# Side-chain swaps in a nanobody designed against the HscB J domain

The target is the J domain of the co-chaperone HscB homolog from Pseudomonas aeruginosa.

Target sequence: CHFAQFDLQPAFLVDLDELGQRYRELVRSVHPDRFADAPEREQRLALERAAQLNEAYQTLKSAPRRALYLLTL

Starting nanobody (VHH): DVQLQESGGGLVQAGGSLRLSCAASGSISSISIVGWWRQAPGKEREFVARILRGRPPLLADSVKGRFTISIDSAENTLALQMNRLKPEDTAVYYCFALDDLFYWGQGTQVTVSS

In silico complex, binder last:
Amino acid sequence: CHFAQFDLQPAFLVDLDELGQRYRELVRSVHPDRFADAPEREQRLALERAAQLNEAYQTLKSAPRRALYLLTL
Amino acid sequence: DVQLQESGGGLVQAGGSLRLSCAASGSISSISIVGWWRQAPGKEREFVARILRGRPPLLADSVKGRFTISIDSAENTLALQMNRLKPEDTAVYYCFALDDLFYWGQGTQVTVSS
């Protein structure tokens, strides 16, 4: 669930500043440069995680997309 | 905000070459990670290559030895030189940038005919 990725409960109303702050913290924690010396697979997985967080963030920051997403839950 | 614009895609016969470019709205050499992903129809996105600032490039095993990734600081572009292309390289290729936020372009189609 996209909300769970940011430790949020599903809701129509979202504090966008808080969402953005949580997104930045999460992306920083899995940023591939923190794994620069790791095996190629771990570096690739970190990049995939960052991309997944971005997709969830883009969905939840848009009120129309967030509302449509809530209907699928 | 970083805006990314891919170009250079097209139709090419197997064994041929293409060079993709990605223009960035900000200084591309100052971005921590820039790179390329691709997505073939009906498949999940596949990592292709990336440049981590201050480190050697990393390429996927499937393209190692055939593709080269580089930054042209003077043109402020990220390039992907694709040689010895195969039909399985057919995909939409996306440029991406990761600094504090993740950015990526709209993609450019590469089609390799047999």

The site is a largely helical surface running from Tyr23 to Glu55 of the target, with His31, Ala36 and Asp37 in loops. Numbering is sequential along each chain and follows no antibody scheme. All structures and binding effects described here are model predictions, not laboratory measurements. Each variant is built from and compared with the best design so far, called the reference, and every swap is in the nanobody.

## CDR2 and CDR3 at the target's helices

The first variant is R50I+L52Y+F102P. In CDR2, Arg50 hydrogen-bonds to the target's Gln43 and Leu52 rests on its Ala36, while Phe102 in CDR3 covers target Ala50, Ala51 and Asn54. The variant ranks worse and is dropped. The model cannot place it reliably, so its contacts are unknown. Losing the arginine's hydrogen bond or constraining CDR3 with proline could each matter.

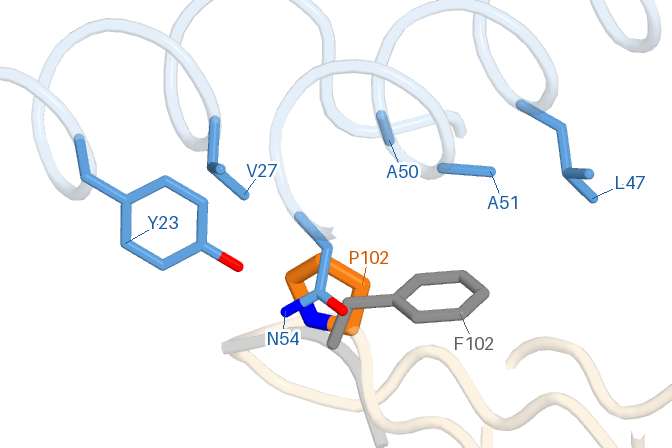
F102P near target Tyr23, Ala50, Ala51 and Asn54, with the old side chain gray, the new one orange and target residues blue. Here and below, any dashes link polar atoms that lie close in one sampled model; the discussion ignores those that don't recur across predictions.

D100S replaces a CDR3 aspartate that only grazes the target's Val27 and Arg28. Predicted affinity is essentially unchanged, and the reference stays. The serine variant has no dependable pose, so the result says little about the role of this charge.

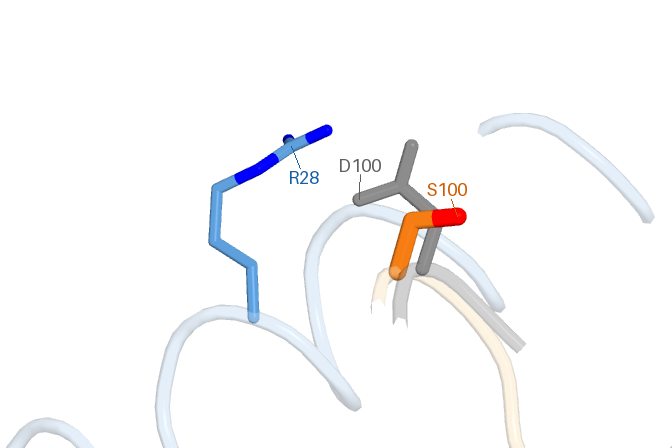
D100S beside target Arg28.

Next along the loop, L101A shortens a leucine that lies against the target's Tyr23 and Arg24. Predicted affinity rises, and the variant becomes the reference. Alanine keeps the Tyr23 contact and gives up Arg24. A methyl group appears sufficient here, and leucine may fit awkwardly beside the arginine.

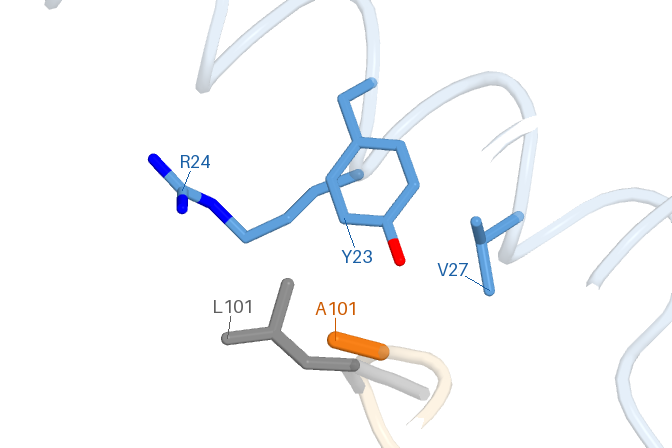
L101A with target Tyr23, Arg24 and Val27.

In CDR2, L58I exchanges the leucine resting on the target's Glu40 for its isomer. The variant ranks about level with the reference and is not kept. Isoleucine meets the same glutamate, suggesting that the position of the branch matters little.

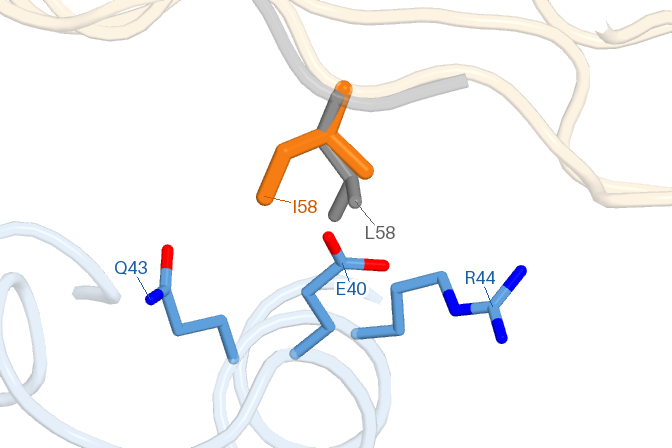
L58I with target Glu40, Gln43 and Arg44.

## CDR3 around target Tyr23

F102Y adds a hydroxyl to Phe102, whose ring covers the target's Ala50, Ala51 and Asn54 and whose backbone now hydrogen-bonds to Tyr23. Predicted affinity holds steady, so phenylalanine stays. Tyrosine reproduces these contacts, and its hydroxyl apparently finds no partner. Elsewhere, nanobody Lys64 gains a salt bridge to target Glu40, and nanobody Leu98 leaves target Ala50.

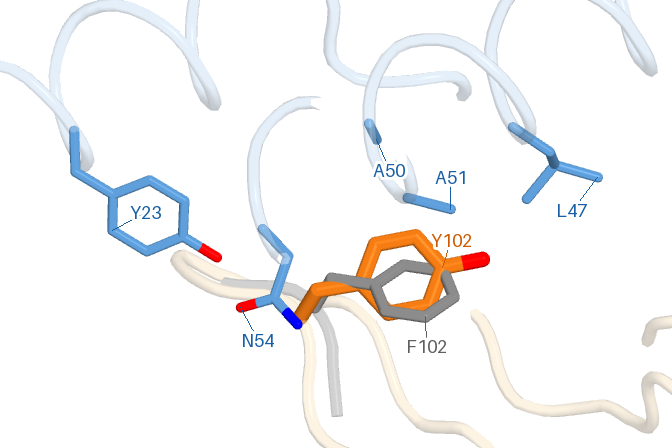
F102Y with target Tyr23, Ala50, Ala51 and Asn54.

A101Q puts a longer, polar side chain in place of the alanine touching the target's Tyr23. The ranking barely moves, and alanine is retained. Glutamine also leans on Tyr23, without a new hydrogen bond. The position evidently has room for a larger residue, so size alone is unlikely to explain the earlier gain over leucine.

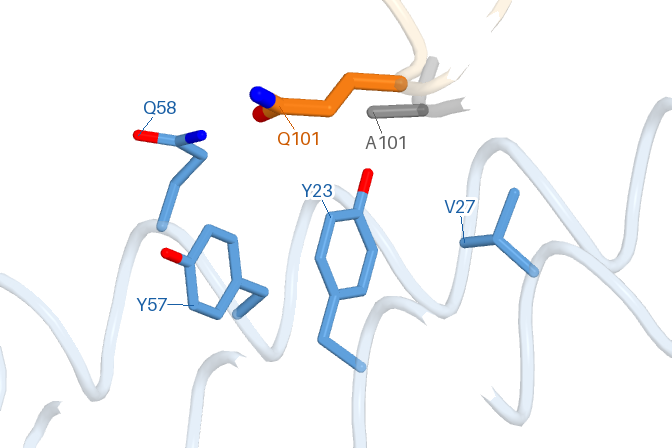
A101Q with target Tyr23, Val27, Tyr57 and Gln58.

F102M trades the ring over the target's Ala50, Ala51 and Asn54 for a flexible chain. This variant is predicted to bind more tightly and takes over as the reference. Methionine keeps the backbone bond to Tyr23 and the packing on Ala51 and Asn54, though not Ala50. Nanobody Arg50 also reaches target Leu47, and the Lys64 bridge to Glu40 appears, as it did without benefit for F102Y. Methionine may conform to the helix surface more easily than either ring.

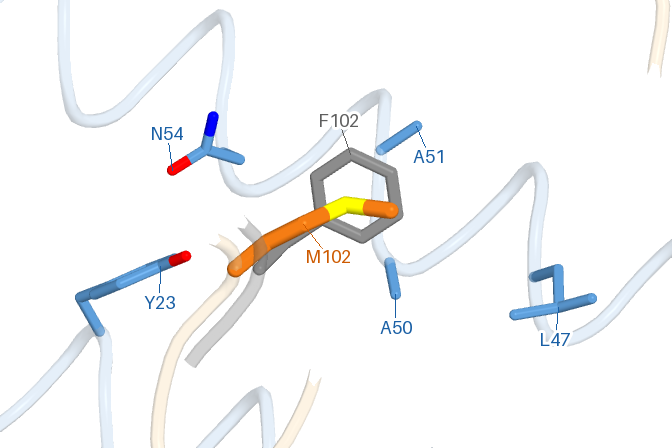
F102M with target Tyr23, Leu47, Ala51 and Asn54.

## CDR2 and CDR1 between target His31 and Leu47

L58E introduces an acid where leucine contacts the target's Glu40. There is no clear change in predicted affinity, and the swap is set aside. Glu58 forms a salt bridge with target Arg44, but it also sits near the like charge of Glu40, which loses its bridge to nanobody Lys64. Attraction and repulsion plausibly cancel.

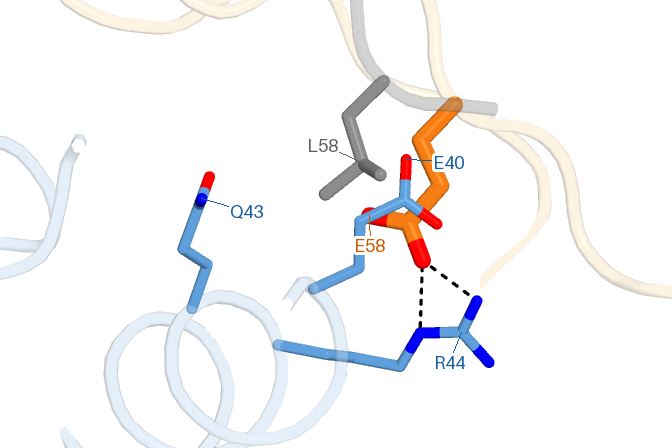
L58E with target Glu40, Gln43 and Arg44.

S32A+L52Q+Y103L changes all three CDRs. Ser32 brushes the target's His31 and Asp33, Leu52 lies on its Asp33 and Ala36, and Tyr103 lightly meets its Arg24. Predicted affinity falls, leaving the reference in place. Ala32 remains peripheral, Leu103 makes no lasting contact, and Gln52 hydrogen-bonds to Asp33 but leaves Ala36. An exposed hydrogen bond may be a poor substitute for nonpolar packing, although the swaps cannot be judged separately.

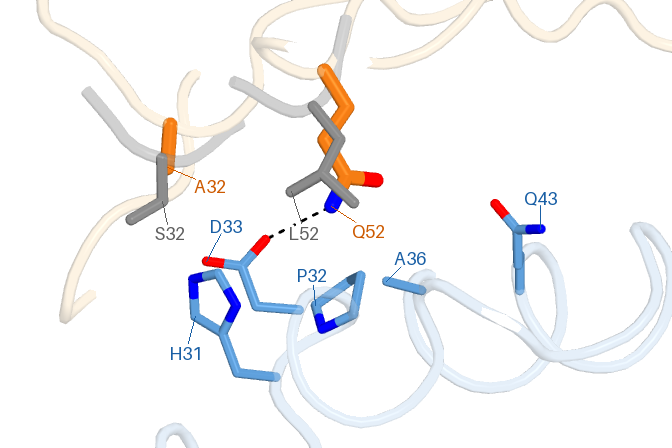
L52Q and S32A with target His31, Pro32, Asp33 and Ala36.

R50Y+L52Y+L58F places aromatic rings along CDR2. Beforehand, Arg50 bonds to the target's Gln43 and touches Leu47, Leu52 covers Asp33 and Ala36, and Leu58 meets Glu40. Predicted affinity rises sharply, and all three swaps are carried forward. Tyr50 preserves the Gln43 hydrogen bond while packing against Phe35, Gln43 and Leu47. Tyr52 lies on Phe35 and Ala36, and Phe58 stays on Glu40. The rings probably bury more of this partly nonpolar patch without sacrificing the polar link. The gain belongs to the set, particularly as L52Y also occurs in the weaker-ranked first variant.

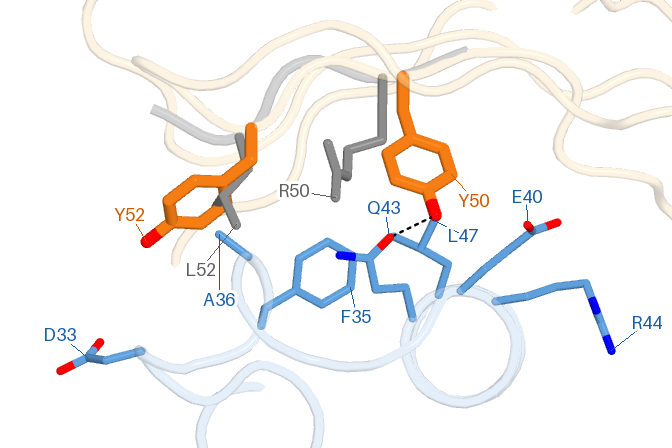
R50Y and L52Y with target Phe35, Ala36, Gln43 and Leu47.

Y50F removes only the hydroxyl from Tyr50, which bonds to the target's Gln43 and sits against Phe35 and Leu47. The variant is predicted to bind more weakly, so tyrosine remains. Phe50 retains only Leu47, while nanobody Ile33 and Tyr52 lose target Phe35 and pick up Pro32. The hydroxyl likely contributes both through its hydrogen bond and by holding the ring in position.

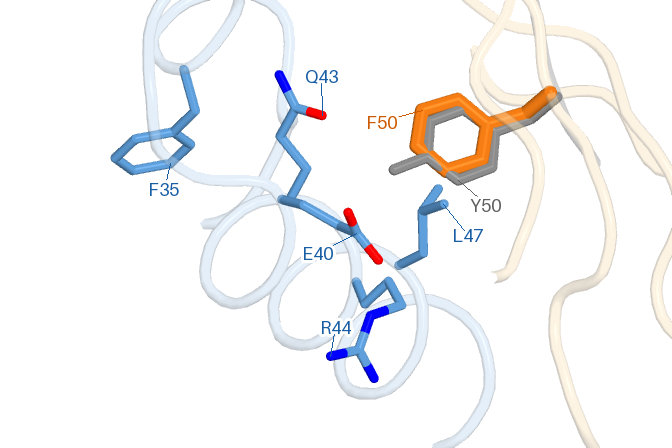
Y50F with target Phe35, Gln43 and Leu47.

In CDR1, I33V trims an isoleucine that touches the target's His31, Phe35 and Leu47. It ranks better and becomes the new reference. Val33 settles on target Pro32, as do nanobody Ser32 and Tyr52. Tyr52 also reaches Gln43, while Tyr50 loses Phe35. The smaller side chain may let the two loops close around the proline.

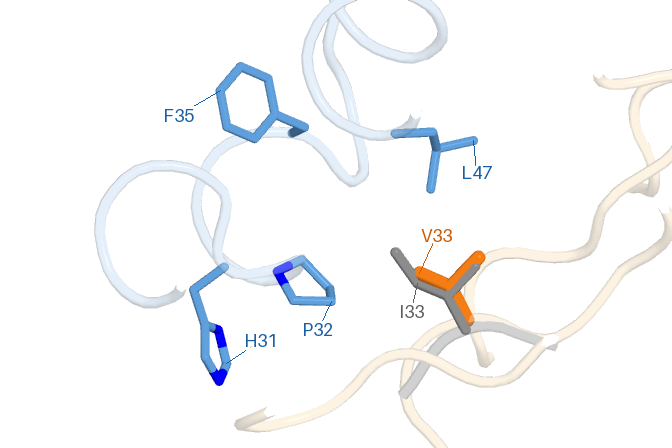
I33V with target His31, Pro32, Phe35 and Leu47.

## CDR3 and the neighboring loops

A101N places a short amide at the alanine that rests on the target's Tyr23. Predicted affinity falls, and the swap is discarded. Asn101 hydrogen-bonds to target Tyr23 and Asn54, but the backbone bond of nanobody Met102 moves from Tyr23 to Asn54. Nanobody Asp1 also loses its salt bridge to Arg24, and Trp104 leaves Glu55. Since glutamine is tolerated, polarity itself is an unlikely cause. The new bonds may instead pull the loop out of a favorable arrangement.

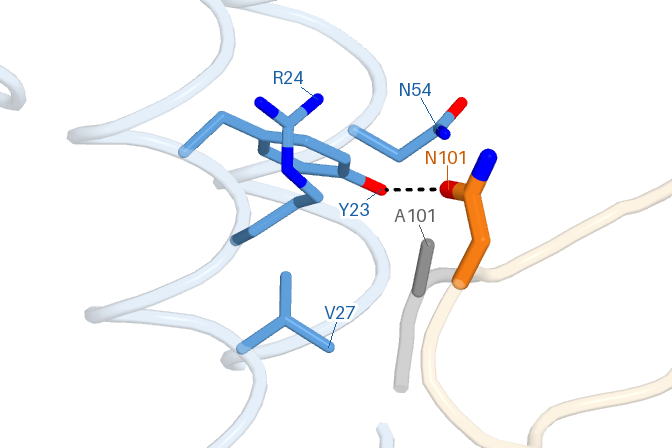
A101N with target Tyr23, Arg24, Val27 and Asn54.

In S32D+L98G+Y103L, the outgoing Ser32 contacts the target's Pro32, Leu98 spans its Pro32 and Ala50, and Tyr103 skims its Arg24. The variant ranks far worse and is not adopted. Asp32 lands beside target Asp33, Gly98 hardly reaches Pro32, and Leu103 has no stable partner. New backbone bonds form to target His31, but Tyr50 loses its bond to Gln43. Charge repulsion and the gap left by leucine are both plausible causes.

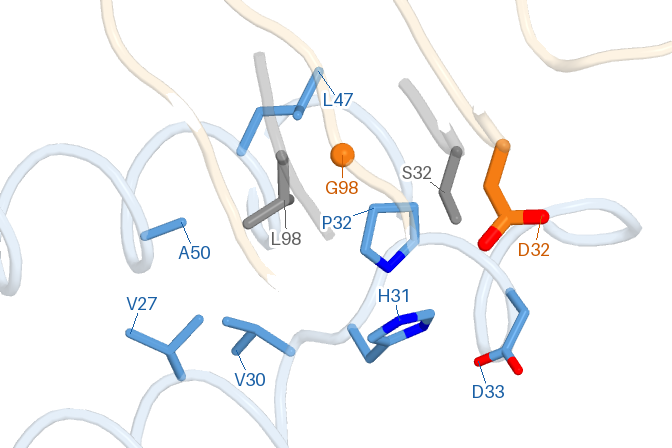
L98G and S32D with target His31, Pro32, Asp33 and Ala50.

Y50M+L98I+Y103N replaces the tyrosine on the target's Gln43 and Leu47, the leucine on its Pro32 and Ala50, and the tyrosine at the edge of its Arg24. Predicted affinity drops steeply, and the reference stands. Met50 scarcely meets Gln43, Ile98 touches His31 and Pro32 but not Ala50, and Asn103 holds no contact. Nanobody Ser32 and Val33 both come off Pro32. Losing Tyr50 probably contributes, given Y50F, but its share is not isolated.

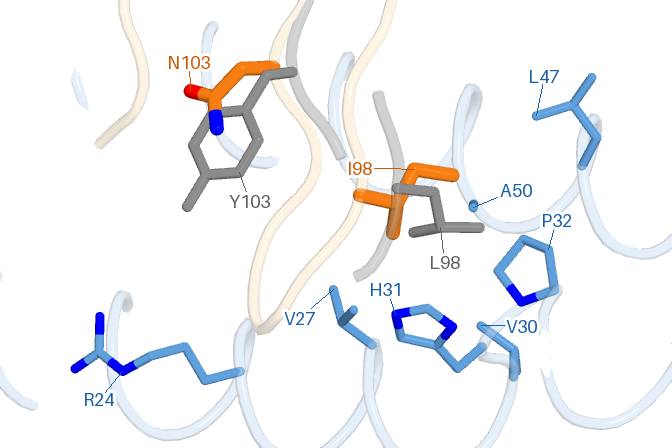
L98I and Y103N with target Arg24, His31, Pro32 and Ala50.

V33W+Y52V+M102L also involves all three loops. Val33 sits on the target's Pro32, Tyr52 covers its Pro32, Phe35, Ala36 and Gln43, and Met102 lies along its Ala50, Ala51 and Asn54. This variant is predicted to bind much more weakly and is dropped. Trp33 extends to Gln43 and Leu47, Val52 keeps only Ala36, and Leu102 preserves the methionine's contacts. Lost tyrosine coverage or crowding by tryptophan may be responsible, though an effect of leucine cannot be excluded.

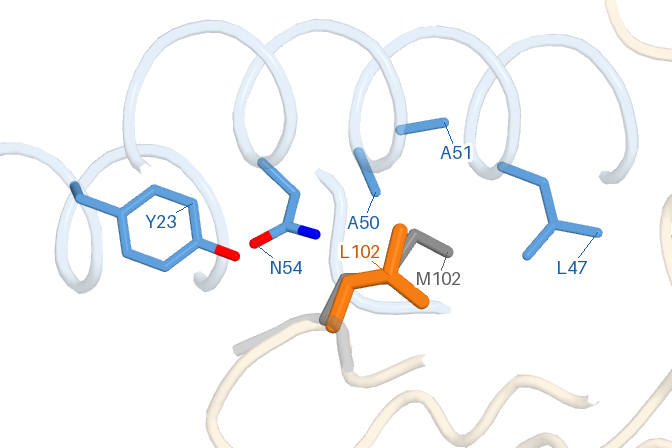
M102L with target Tyr23, Ala50, Ala51 and Asn54.

## The resulting interface

The best design carries I33V+R50Y+L52Y+L58F+L101A+F102M. It ranks far better than the starting nanobody, and its interface is predicted with confidence.

Final sequence: DVQLQESGGGLVQAGGSLRLSCAASGSISSISVVGWWRQAPGKEREFVAYIYRGRPPFLADSVKGRFTISIDSAENTLALQMNRLKPEDTAVYYCFALDDAMYWGQGTQVTVSS

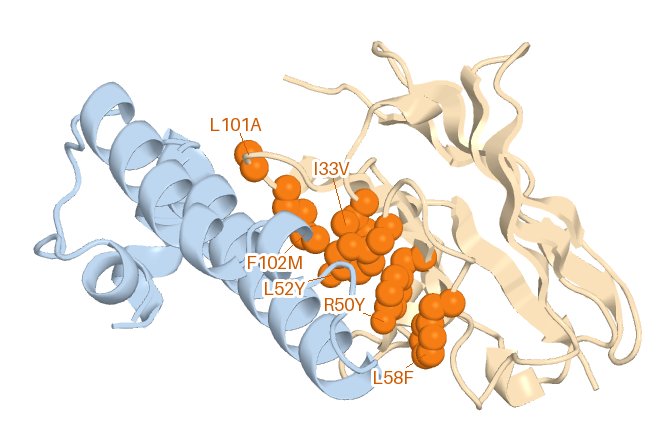
The final complex, with the target pale blue, the nanobody pale orange and side chains that differ from the start shown as orange spheres.

The predictions favor aromatic coverage from CDR2. The clearest preference is tyrosine at nanobody position 50, with its ring on target Leu47 and its hydrogen bond to Gln43. Tyr52, spread over target Pro32, Phe35, Ala36 and Gln43, and Phe58, on Glu40, are supported as part of that set. Position 58 also accepts aliphatic or acidic residues in place of leucine with little change.

Elsewhere the predictions favor compact or flexible nonpolar side chains: valine at 33 against target Pro32, alanine or the comparably ranked glutamine at 101 against Tyr23, and methionine at 102 along Ala50, Ala51 and Asn54. Nanobody Leu98 links Pro32 to Ala50, Phe47 and Phe96 cover Leu47, and Trp104 lies on Ala51, Asn54 and Glu55. Salt bridges join nanobody Asp1 and Asp100 to target Arg24, Arg45 to Glu48 and Glu55, and Arg55 to Asp37, although their individual value is not established.

The predictions disfavor removing the Tyr50 hydroxyl and placing leucine or asparagine at 101. On the weaker evidence of combined swaps, they also argue against an acid at 32 beside target Asp33, tryptophan at 33, a small or polar non-aromatic residue at 52, proline at 102, and replacing Leu98 or Tyr103. An added hydrogen bond or salt bridge brings no reliable predicted gain on this surface when it displaces existing contacts.